# Fitting a nanobody around an arginine on the ribonuclease P protein

An arginine is an awkward thing to build an interface around. Its charged tip needs water or hydrogen-bond acceptors, while its stem and flat face suit nonpolar neighbors. This site on the ribonuclease P protein component from Spiroplasma put one between a partly polar helix and a strand surface rich in aromatic rings, so a binder had to handle both kinds of chemistry in a small space.

Target sequence: MKKKYIVKKNHEFQEIIGLRVFIKTDPYYIYFRKNNLNYPRFGISVGKKLGNAVLRNKVRRQIRSMITIDPNLNIQGYDYIIIVKKNYFKNSYFINKEVLLKNLKK

Starting nanobody sequence: QVQLQESGGGLVQAGGSLRLSCAASAAISSFKFVGWYRQAPGKERAAAAAANSSGRTFAADSVKGRFTISRDNAKNTVYLQMNSLKPEDTAVYYCAATYDYYGPYDYWGQGTQVTVSS

Structure prediction before any mutation:
């Protein structure tokens, strides 16, 4: 995933989380906030209680691969923070991808 | 385990002010976020204000400039100062707190009624 689509800094995460208003799904909490860009940005958080660093990095790579940034996707200029929940590991990659993409098209 | 108790609600005229308090049974300096939610009759509970552990505050657009969240760590109390109250601010107000940076709030108060008459 290209660098311009990534929310990296902790203070940006905190700003997007802000009032702690999110979409609750089985594998994720999804925070979002309108940005002033013509494209979306994504931050991915996998908590330490979900596994060791190898597992957490694997999950981040999987979620990055689920997110396809395409000019034709009609995803408005929003910043997203994707918080992974334990139930992520109970679902297939395909189910987790389907849930994620369903909640990015607003 | 952690208990939150709101107080300070009541009836107030439009344009008036109220200060809500939320007493915590644990040290509030340990929470990553504290916040205030409100639920008007027939509506979903909505966030009004929040503060993170670094002291940064956030407010919903509908209350921005009128509501201020604050903490008193010595008293283990979170406050919501509500100024320039409007009838649409009528709701049950809930205090919430969490030790988690990213998840939903873990602890909730029972709520306190605020009624703003025109």
């Amino acid at each position: 995933m290209k660098k311009k689509y990534i929310v990296k800094k902790n203070h940006e995460f905190q700003e997007i989380i802000g009032l702690r208003v999110f979409i609750k799904t089985d594998p994720y909490y999804i925070y979002f906030r309108k940005n002033n860009l013509n494209y979306p940005r994504f931050g991915i958080s996998v908590g330490k209680k979900l596994g060791n660093a190898v597992l957490r990095n694997k999950v981040r790579r999987q979620i990055r691969s689920m997110i396809t940034i395409d000019p034709n996707l009609n995803i408005q200029g929003y910043d997203y923070i994707i918080i992974v929940k334990k139930n992520y590991f109970k679902n297939s990659y395909f189910i987790n991808k389907e849930v994620l993409l369903k909640n990015l098209k607003k | 385990q952690v208990q939150l108790q709101e107080s300070g609600g009541g009836l107030v005229q439009a344009g008036g002010s109220l200060r809500l308090s939320c007493a915590a049974s644990a040290a509030i300096s340990s929470f990553k976020f504290v916040g205030w939610y409100r639920q008007a009759p027939g509506k979903e509970r909505a966030a009004a204000a929040a503060a993170n552990s670094s002291g940064r505050t956030f407010a919903a657009d509908s209350v921005k400039g009128r509501f201020t969240i604050s903490r008193d760590n010595a008293k283990n109390t979170v406050y919501l100062q509500m100024n320039s109250l409007k009838p649409e601010d009528t709701a049950v107000y809930y205090c919430a707190a969490t030790y988690d940076y990213y998840g939903p709030y873990d602890y909730w108060g029972q709520g306190t009624q605020v009624t703003v008459s025109s």

All structures and binding effects here were computed, not measured. Numbering runs sequentially along each chain and follows no antibody scheme. Each mutant was built on the best design so far, the baseline, and compared with it.

In the starting model, the nanobody surrounded target R20 with F33 from CDR1, Y105 from CDR3, and the backbone of D100, Y101 and G103. Binder Y102 and P104 reached the target's strands, while CDR2 covered the end of the helix.

## The helix end and the CDR3 tip

With F58I installed, the nanobody was predicted to be a far poorer binder. F58, in CDR2, had rested against target E15, G18 and L19, and the mutant could not be placed reliably. A glycine leaves the backbone exposed, and a flat ring probably covered that spot better than a branched isoleucine could.

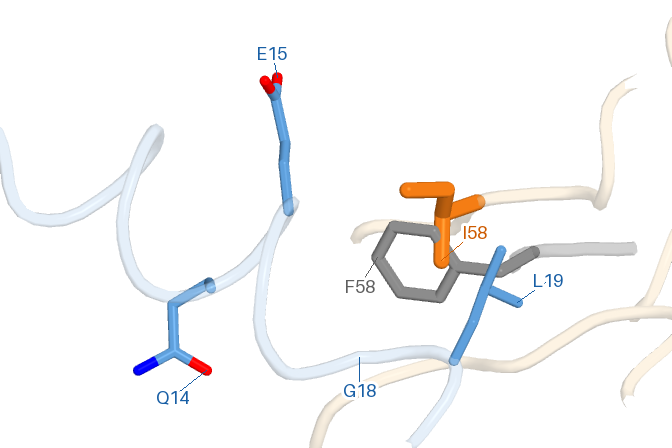
F58I beside target E15, G18 and L19, with the old side chain in gray, the new one in orange and target residues in blue. The close-ups each come from a single predicted structure, whose polar contacts are dashed; the text counts only contacts that most of the models share.

Y102K, in CDR3, looked like a downgrade in silico. The tyrosine had packed against target I17 and I83, with a backbone hydrogen bond to target Y31. The lysine version had no dependable pose, but a charged amine would plausibly be a poor partner for two isoleucines.

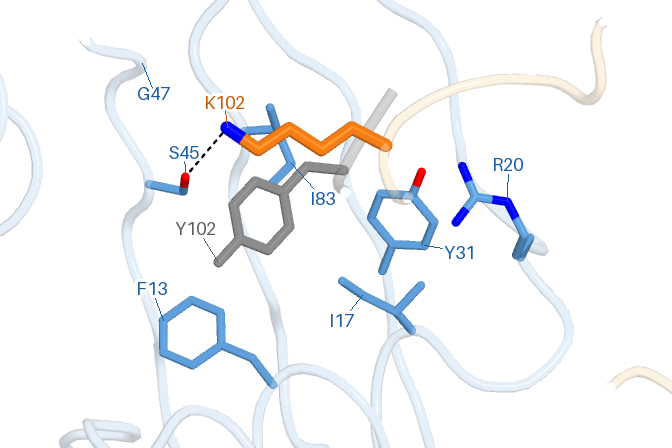
Y102K among target F13, I17, Y31 and I83.

For F58Y+P104E+Y105F, predicted binding diminished. The original residues had touched three parts of the target: F58 the helix end, P104 the rings of F22 and Y29, and Y105 the side of R20. Glutamate seemed an unlikely match for an aromatic patch, though with three substitutions and an uncertain structure, none could be singled out.

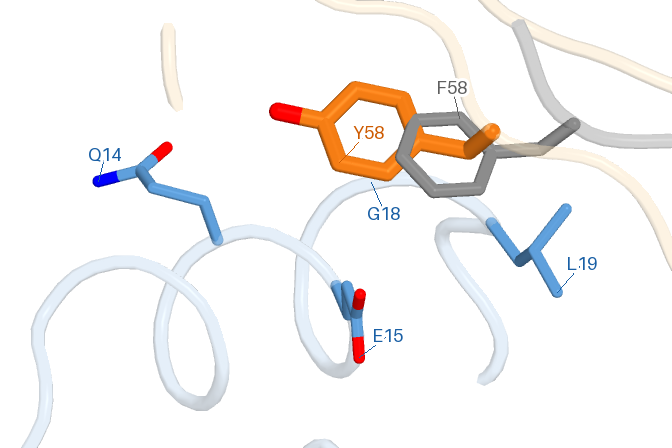
F58Y near target Q14, E15, G18 and L19.

Y102H+G103D+Y105I greatly weakened the modelled interaction. Binder G103 had hydrogen-bonded through its backbone to target R20 and Y31, with the two tyrosines packing nearby. No clear binding mode remained. Aspartate may have crowded that close approach, and the smaller replacements for tyrosine may have covered less surface.

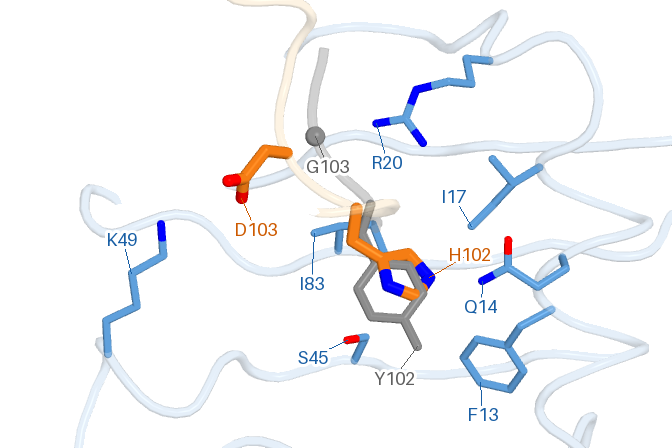
Y102H and G103D, laid onto the baseline's pose, with target I17, R20, K49 and I83.

P104F likely bound far worse than the baseline, according to the prediction. Proline had sat against target F22 and Y29, and phenylalanine gave no trustworthy arrangement there. Proline both packs well on aromatic faces and restricts its own backbone, so the larger ring may have spoiled the fit, the loop shape or both.

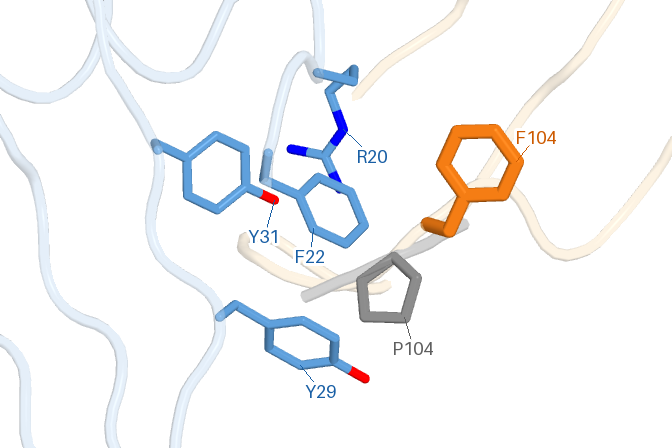
P104F beside target F22, Y29 and Y31.

## The walls around the arginine

With F33L+G103A, the model pointed to a much inferior binder and settled on no convincing complex. Both positions had met target R20, F33 with its ring and G103 with its backbone. Leucine lacks the aromatic face that suits arginine, and even a methyl at 103 might have been too bulky, but the two effects were not separated.

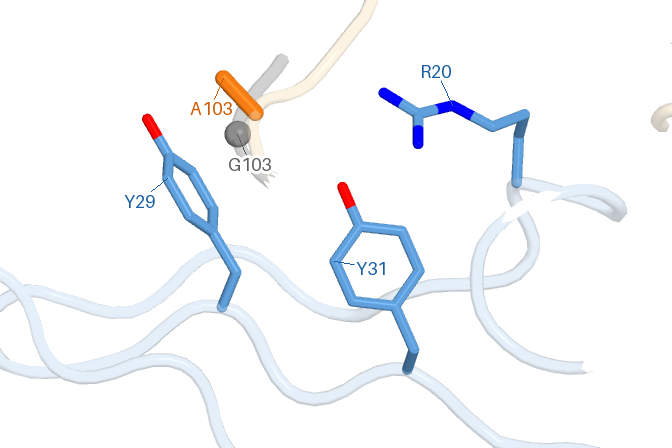
G103A near target R20, Y29 and Y31.

Checked computationally, F33W+Y102F+P104A came out as a step down. It enlarged the ring against target R20, removed the hydroxyl from the ring on target I17 and I83, and loosened the loop over target F22 and Y29. The new contacts were too uncertain to show which change mattered.

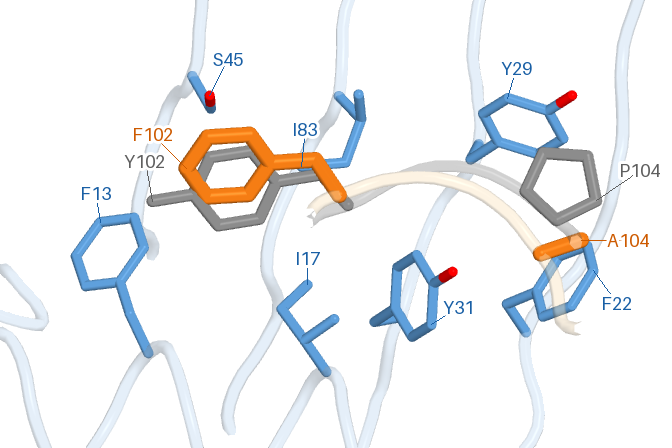
Y102F and P104A with target I17, F22, Y29 and I83.

In F33N+N52T, computed binding fell. Binder N52, in CDR2, had only grazed target Q14, whereas F33 had lain against target R20. Trading that ring for a small amide was the more obvious suspect, although the mutant offered no reliable structure to confirm it.

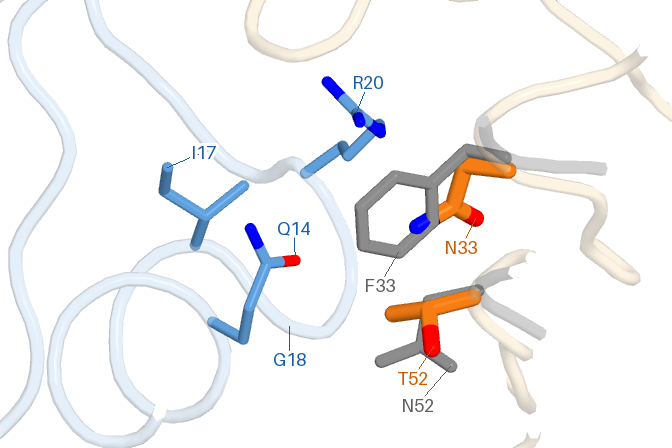
F33N and N52T near target Q14, G18 and R20.

The main thing about T98Y+G103E was that it sharply weakened the predicted interaction. Binder T98, in CDR3, had just brushed target R20, and G103 had bonded to it. The mutant's placement was unresolved, and both larger side chains may have crowded the site. A negative charge near the arginine was evidently not enough.

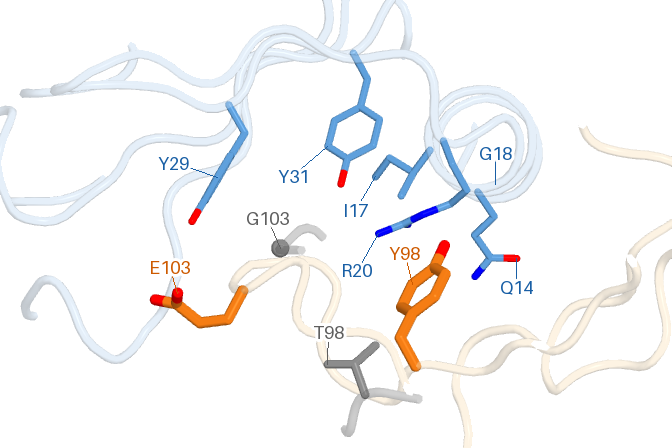
T98Y and G103E around target R20, with Y29 and Y31.

## CDR3 between helix and strands

Y102D was expected to bind less well than the baseline, which was still the starting design. Aspartate replaced the ring on target I17 and I83, and no firm pose emerged. Since either charge had now lost ground here, the likely common cause was the loss of nonpolar packing.

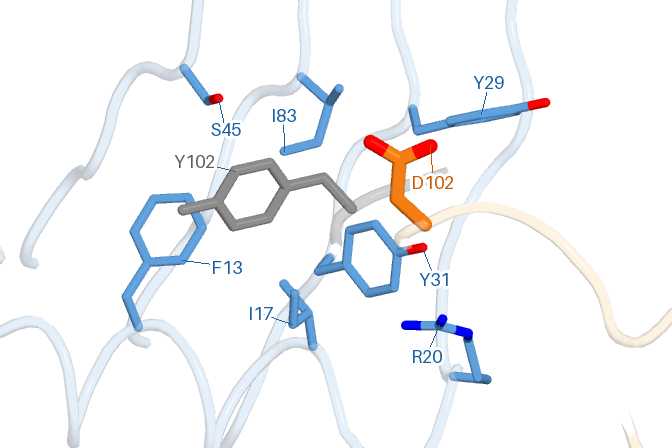
Y102D among target F13, I17, Y31 and I83.

With D100Q+Y101W in place, the nanobody was predicted to be a superior binder, and this mutant became the baseline. Both positions kept their backbone hydrogen bonds to target R20. Binder W101 added packing against target Q14, and neighboring Y102 gained packing on target Y31. Because these two positions held the arginine through the main chain, their side chains were probably freer to vary. Either substitution, or both, could have supplied the gain.

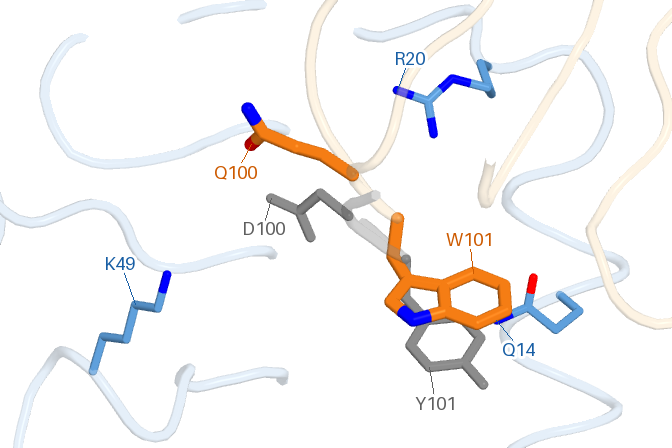
D100Q and Y101W with target Q14, R20 and K49.

## CDR2 and CDR3 on either side of the site

F58Y+Y105H looked like a major downgrade in the calculations and had no well-defined pose. It added a hydroxyl to the ring over target E15, G18 and L19, and put a smaller, more polar ring beside target R20. Both mutants containing F58Y had fared badly, but both also changed position 105, leaving the hydroxyl's own effect unknown.

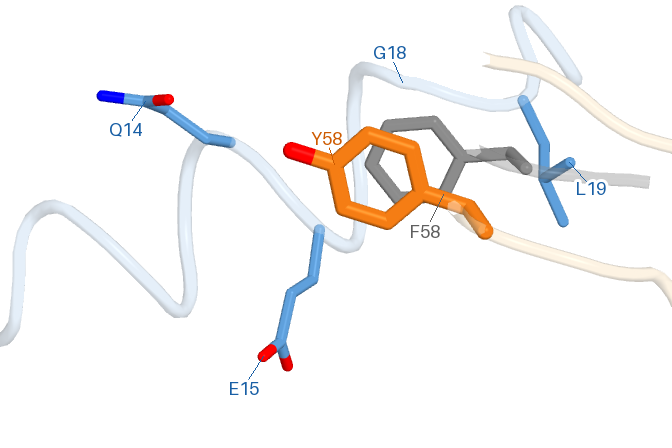
F58Y beside target Q14, E15, G18 and L19.

For Q100D+Y102V+G103I, modelled binding dropped steeply. Binder Y102 had by now spanned target I17, Y31, S45 and I83, a patch probably too wide for valine. Isoleucine put bulk where G103 had approached target R20 and Y31, while position 100 returned to aspartate. Without a credible complex, the loss could not be apportioned.

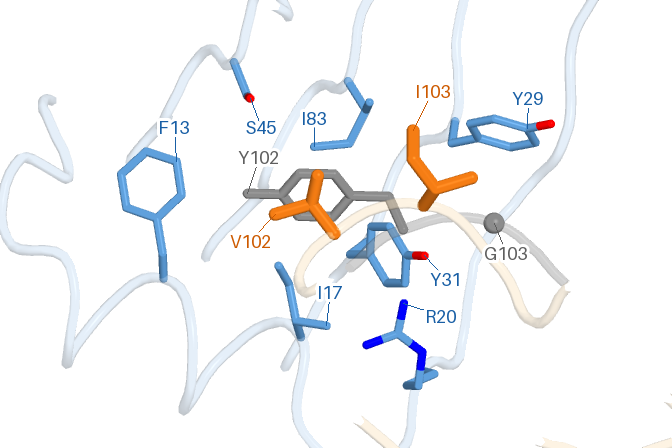
Y102V and G103I with target I17, R20, Y31, S45 and I83.

N52D strengthened the predicted interaction and was carried forward. Like the asparagine, the aspartate made only glancing contact with target Q14, and the changes appeared elsewhere. Binder F33 gained packing on target G18, binder R56 on target Q14, and binder Y102 on target Y29. Meanwhile, R56 lost its salt bridge to target E15, and binder A50 lost contact with target L19. The new charge may have shifted how CDR2 sat, but these contacts did not clearly explain the benefit.

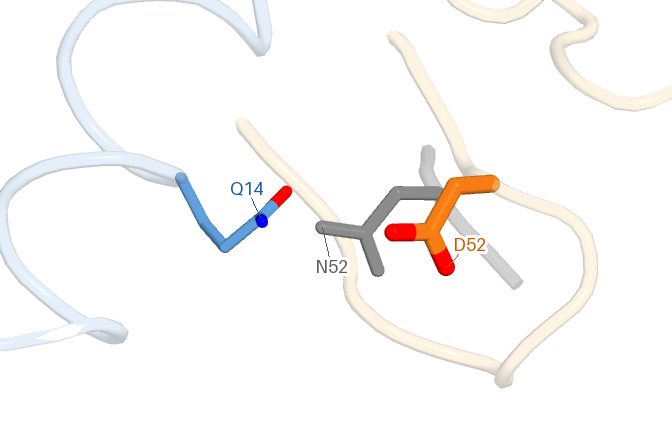
N52D next to target Q14.

Against this new baseline, F33L+R56K+Y105D was computed to be far worse, with no secure placement on the target. It removed both rings flanking target R20 and shortened the side chain lying on target Q14. The result fitted a preference for aromatic walls around the arginine, though R56K could also have contributed.

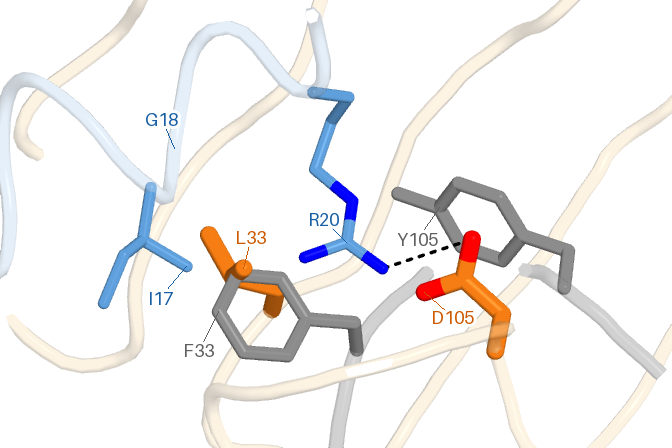
F33L and Y105D near target I17, G18 and R20.

## The CDR3 approach to the arginine and helix

Carrying T98S+Q100D, the nanobody was predicted to be an inferior binder. Position 98 still skimmed target R20, and position 100 kept its backbone hydrogen bond to it, so the contacts gave no explanation. One possibility was that a neutral amide suited position 100 better than a carboxylate.

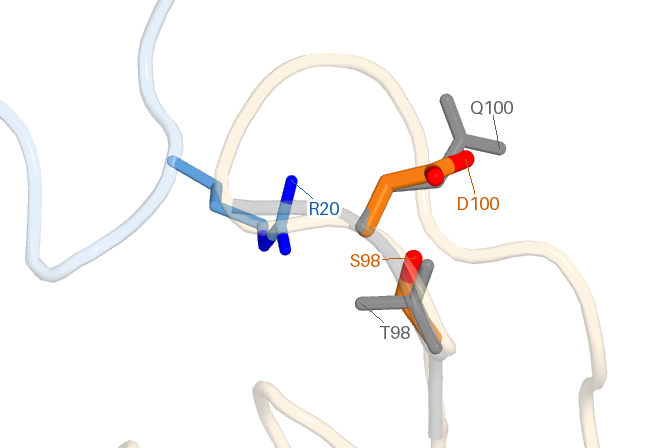
T98S and Q100D beside target R20.

In silico, F58W+Y102L was a large step backward. Binder F58 had covered target Q14, E15, G18 and L19, while binder Y102 had packed on target I17, Y29, Y31 and I83. The mutant's geometry was uncertain. Tryptophan may have been too large for the first patch, or leucine too small for the second, but keeping both positions hydrophobic did not suffice.

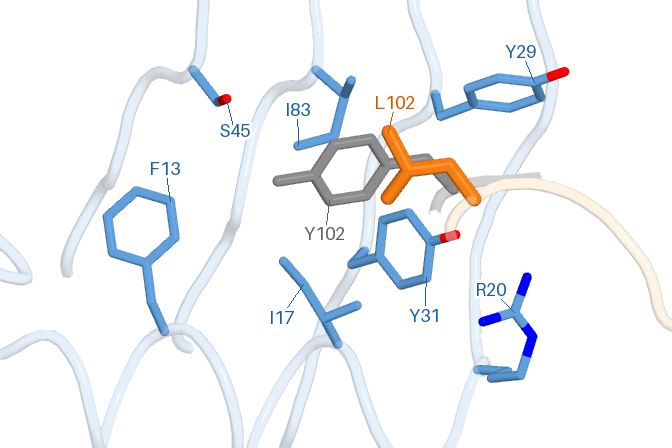
Y102L among target I17, Y29, Y31 and I83.

With S53N+T98S+W101Y, predicted binding improved, and all three substitutions were kept. Binder S98 now hydrogen-bonded to target R20, which threonine had hardly reached. Binder W101 had retained only its backbone bond to that arginine; the restored tyrosine kept it, hydrogen-bonded to target Q14 and packed on target I17. Position 53, in CDR2, made no steady contact before or after. Elsewhere, framework Y37 gained a hydrogen bond to the backbone of target L19, and binder Y102 lost its packing on target Y29.

The new polar contacts offered a plausible reason for the gain, though no substitution was isolated. T98S had also appeared in a losing mutant without forming its bond, so its role probably depended on its neighbors.

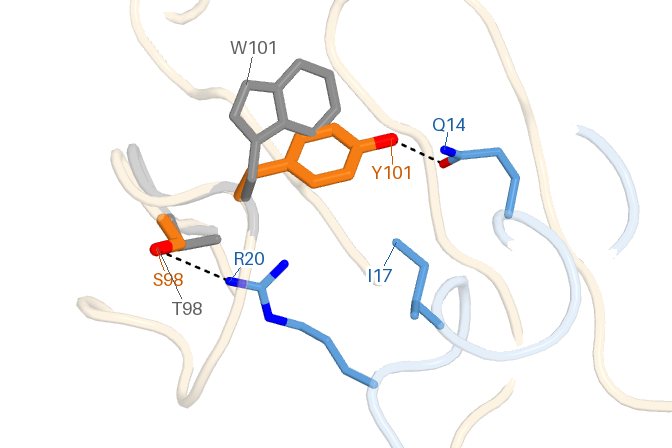
T98S and W101Y with target Q14, I17 and R20.

## The whole interface

The best design was the starting nanobody with N52D+S53N+T98S+D100Q. It had a confidently modelled interface and was predicted to bind far better than the start.

Its sequence: QVQLQESGGGLVQAGGSLRLSCAASAAISSFKFVGWYRQAPGKERAAAAAADNSGRTFAADSVKGRFTISRDNAKNTVYLQMNSLKPEDTAVYYCAASYQYYGPYDYWGQGTQVTVSS

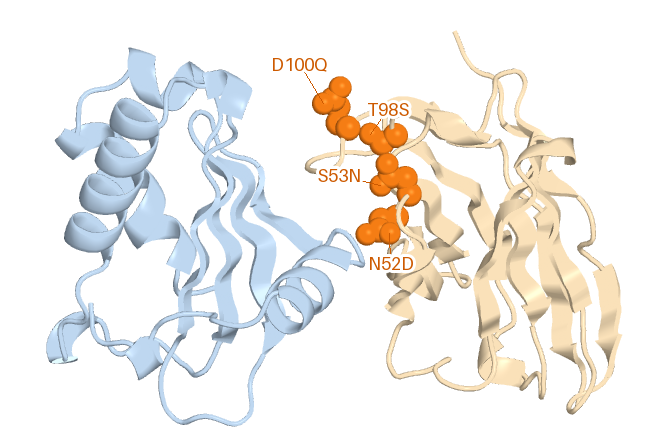
The whole final complex, with the target in pale blue, the binder in pale orange and side chains that differ from the start as orange spheres.

The predictions favored a binder that enclosed target R20 with both rings and hydrogen bonds. On the nanobody, F33 and Y105 provided the rings, while S98 and the backbone of residues 100 to 103 provided the bonds. Around that center, they favored phenylalanine at 58 over the helix end, tyrosine at 102 on the patch formed by target F13, I17, Y31 and I83, and proline at 104 against target F22 and Y29. Single substitutions supported those three choices, whereas the case for binder F33, G103 and Y105 rested on combined ones.

The room for predicted improvement lay beside these anchors: aspartate at binder position 52 and, in combination, serine at 98, glutamine at 100 and tyrosine at 101, with N53 of unknown value. The changes to avoid were a charge at 102, a branched aliphatic side chain at 58 and a bulky ring at 104. Every mutant that altered the rings at 33 or 105, or gave position 103 a side chain, was also predicted to bind worse.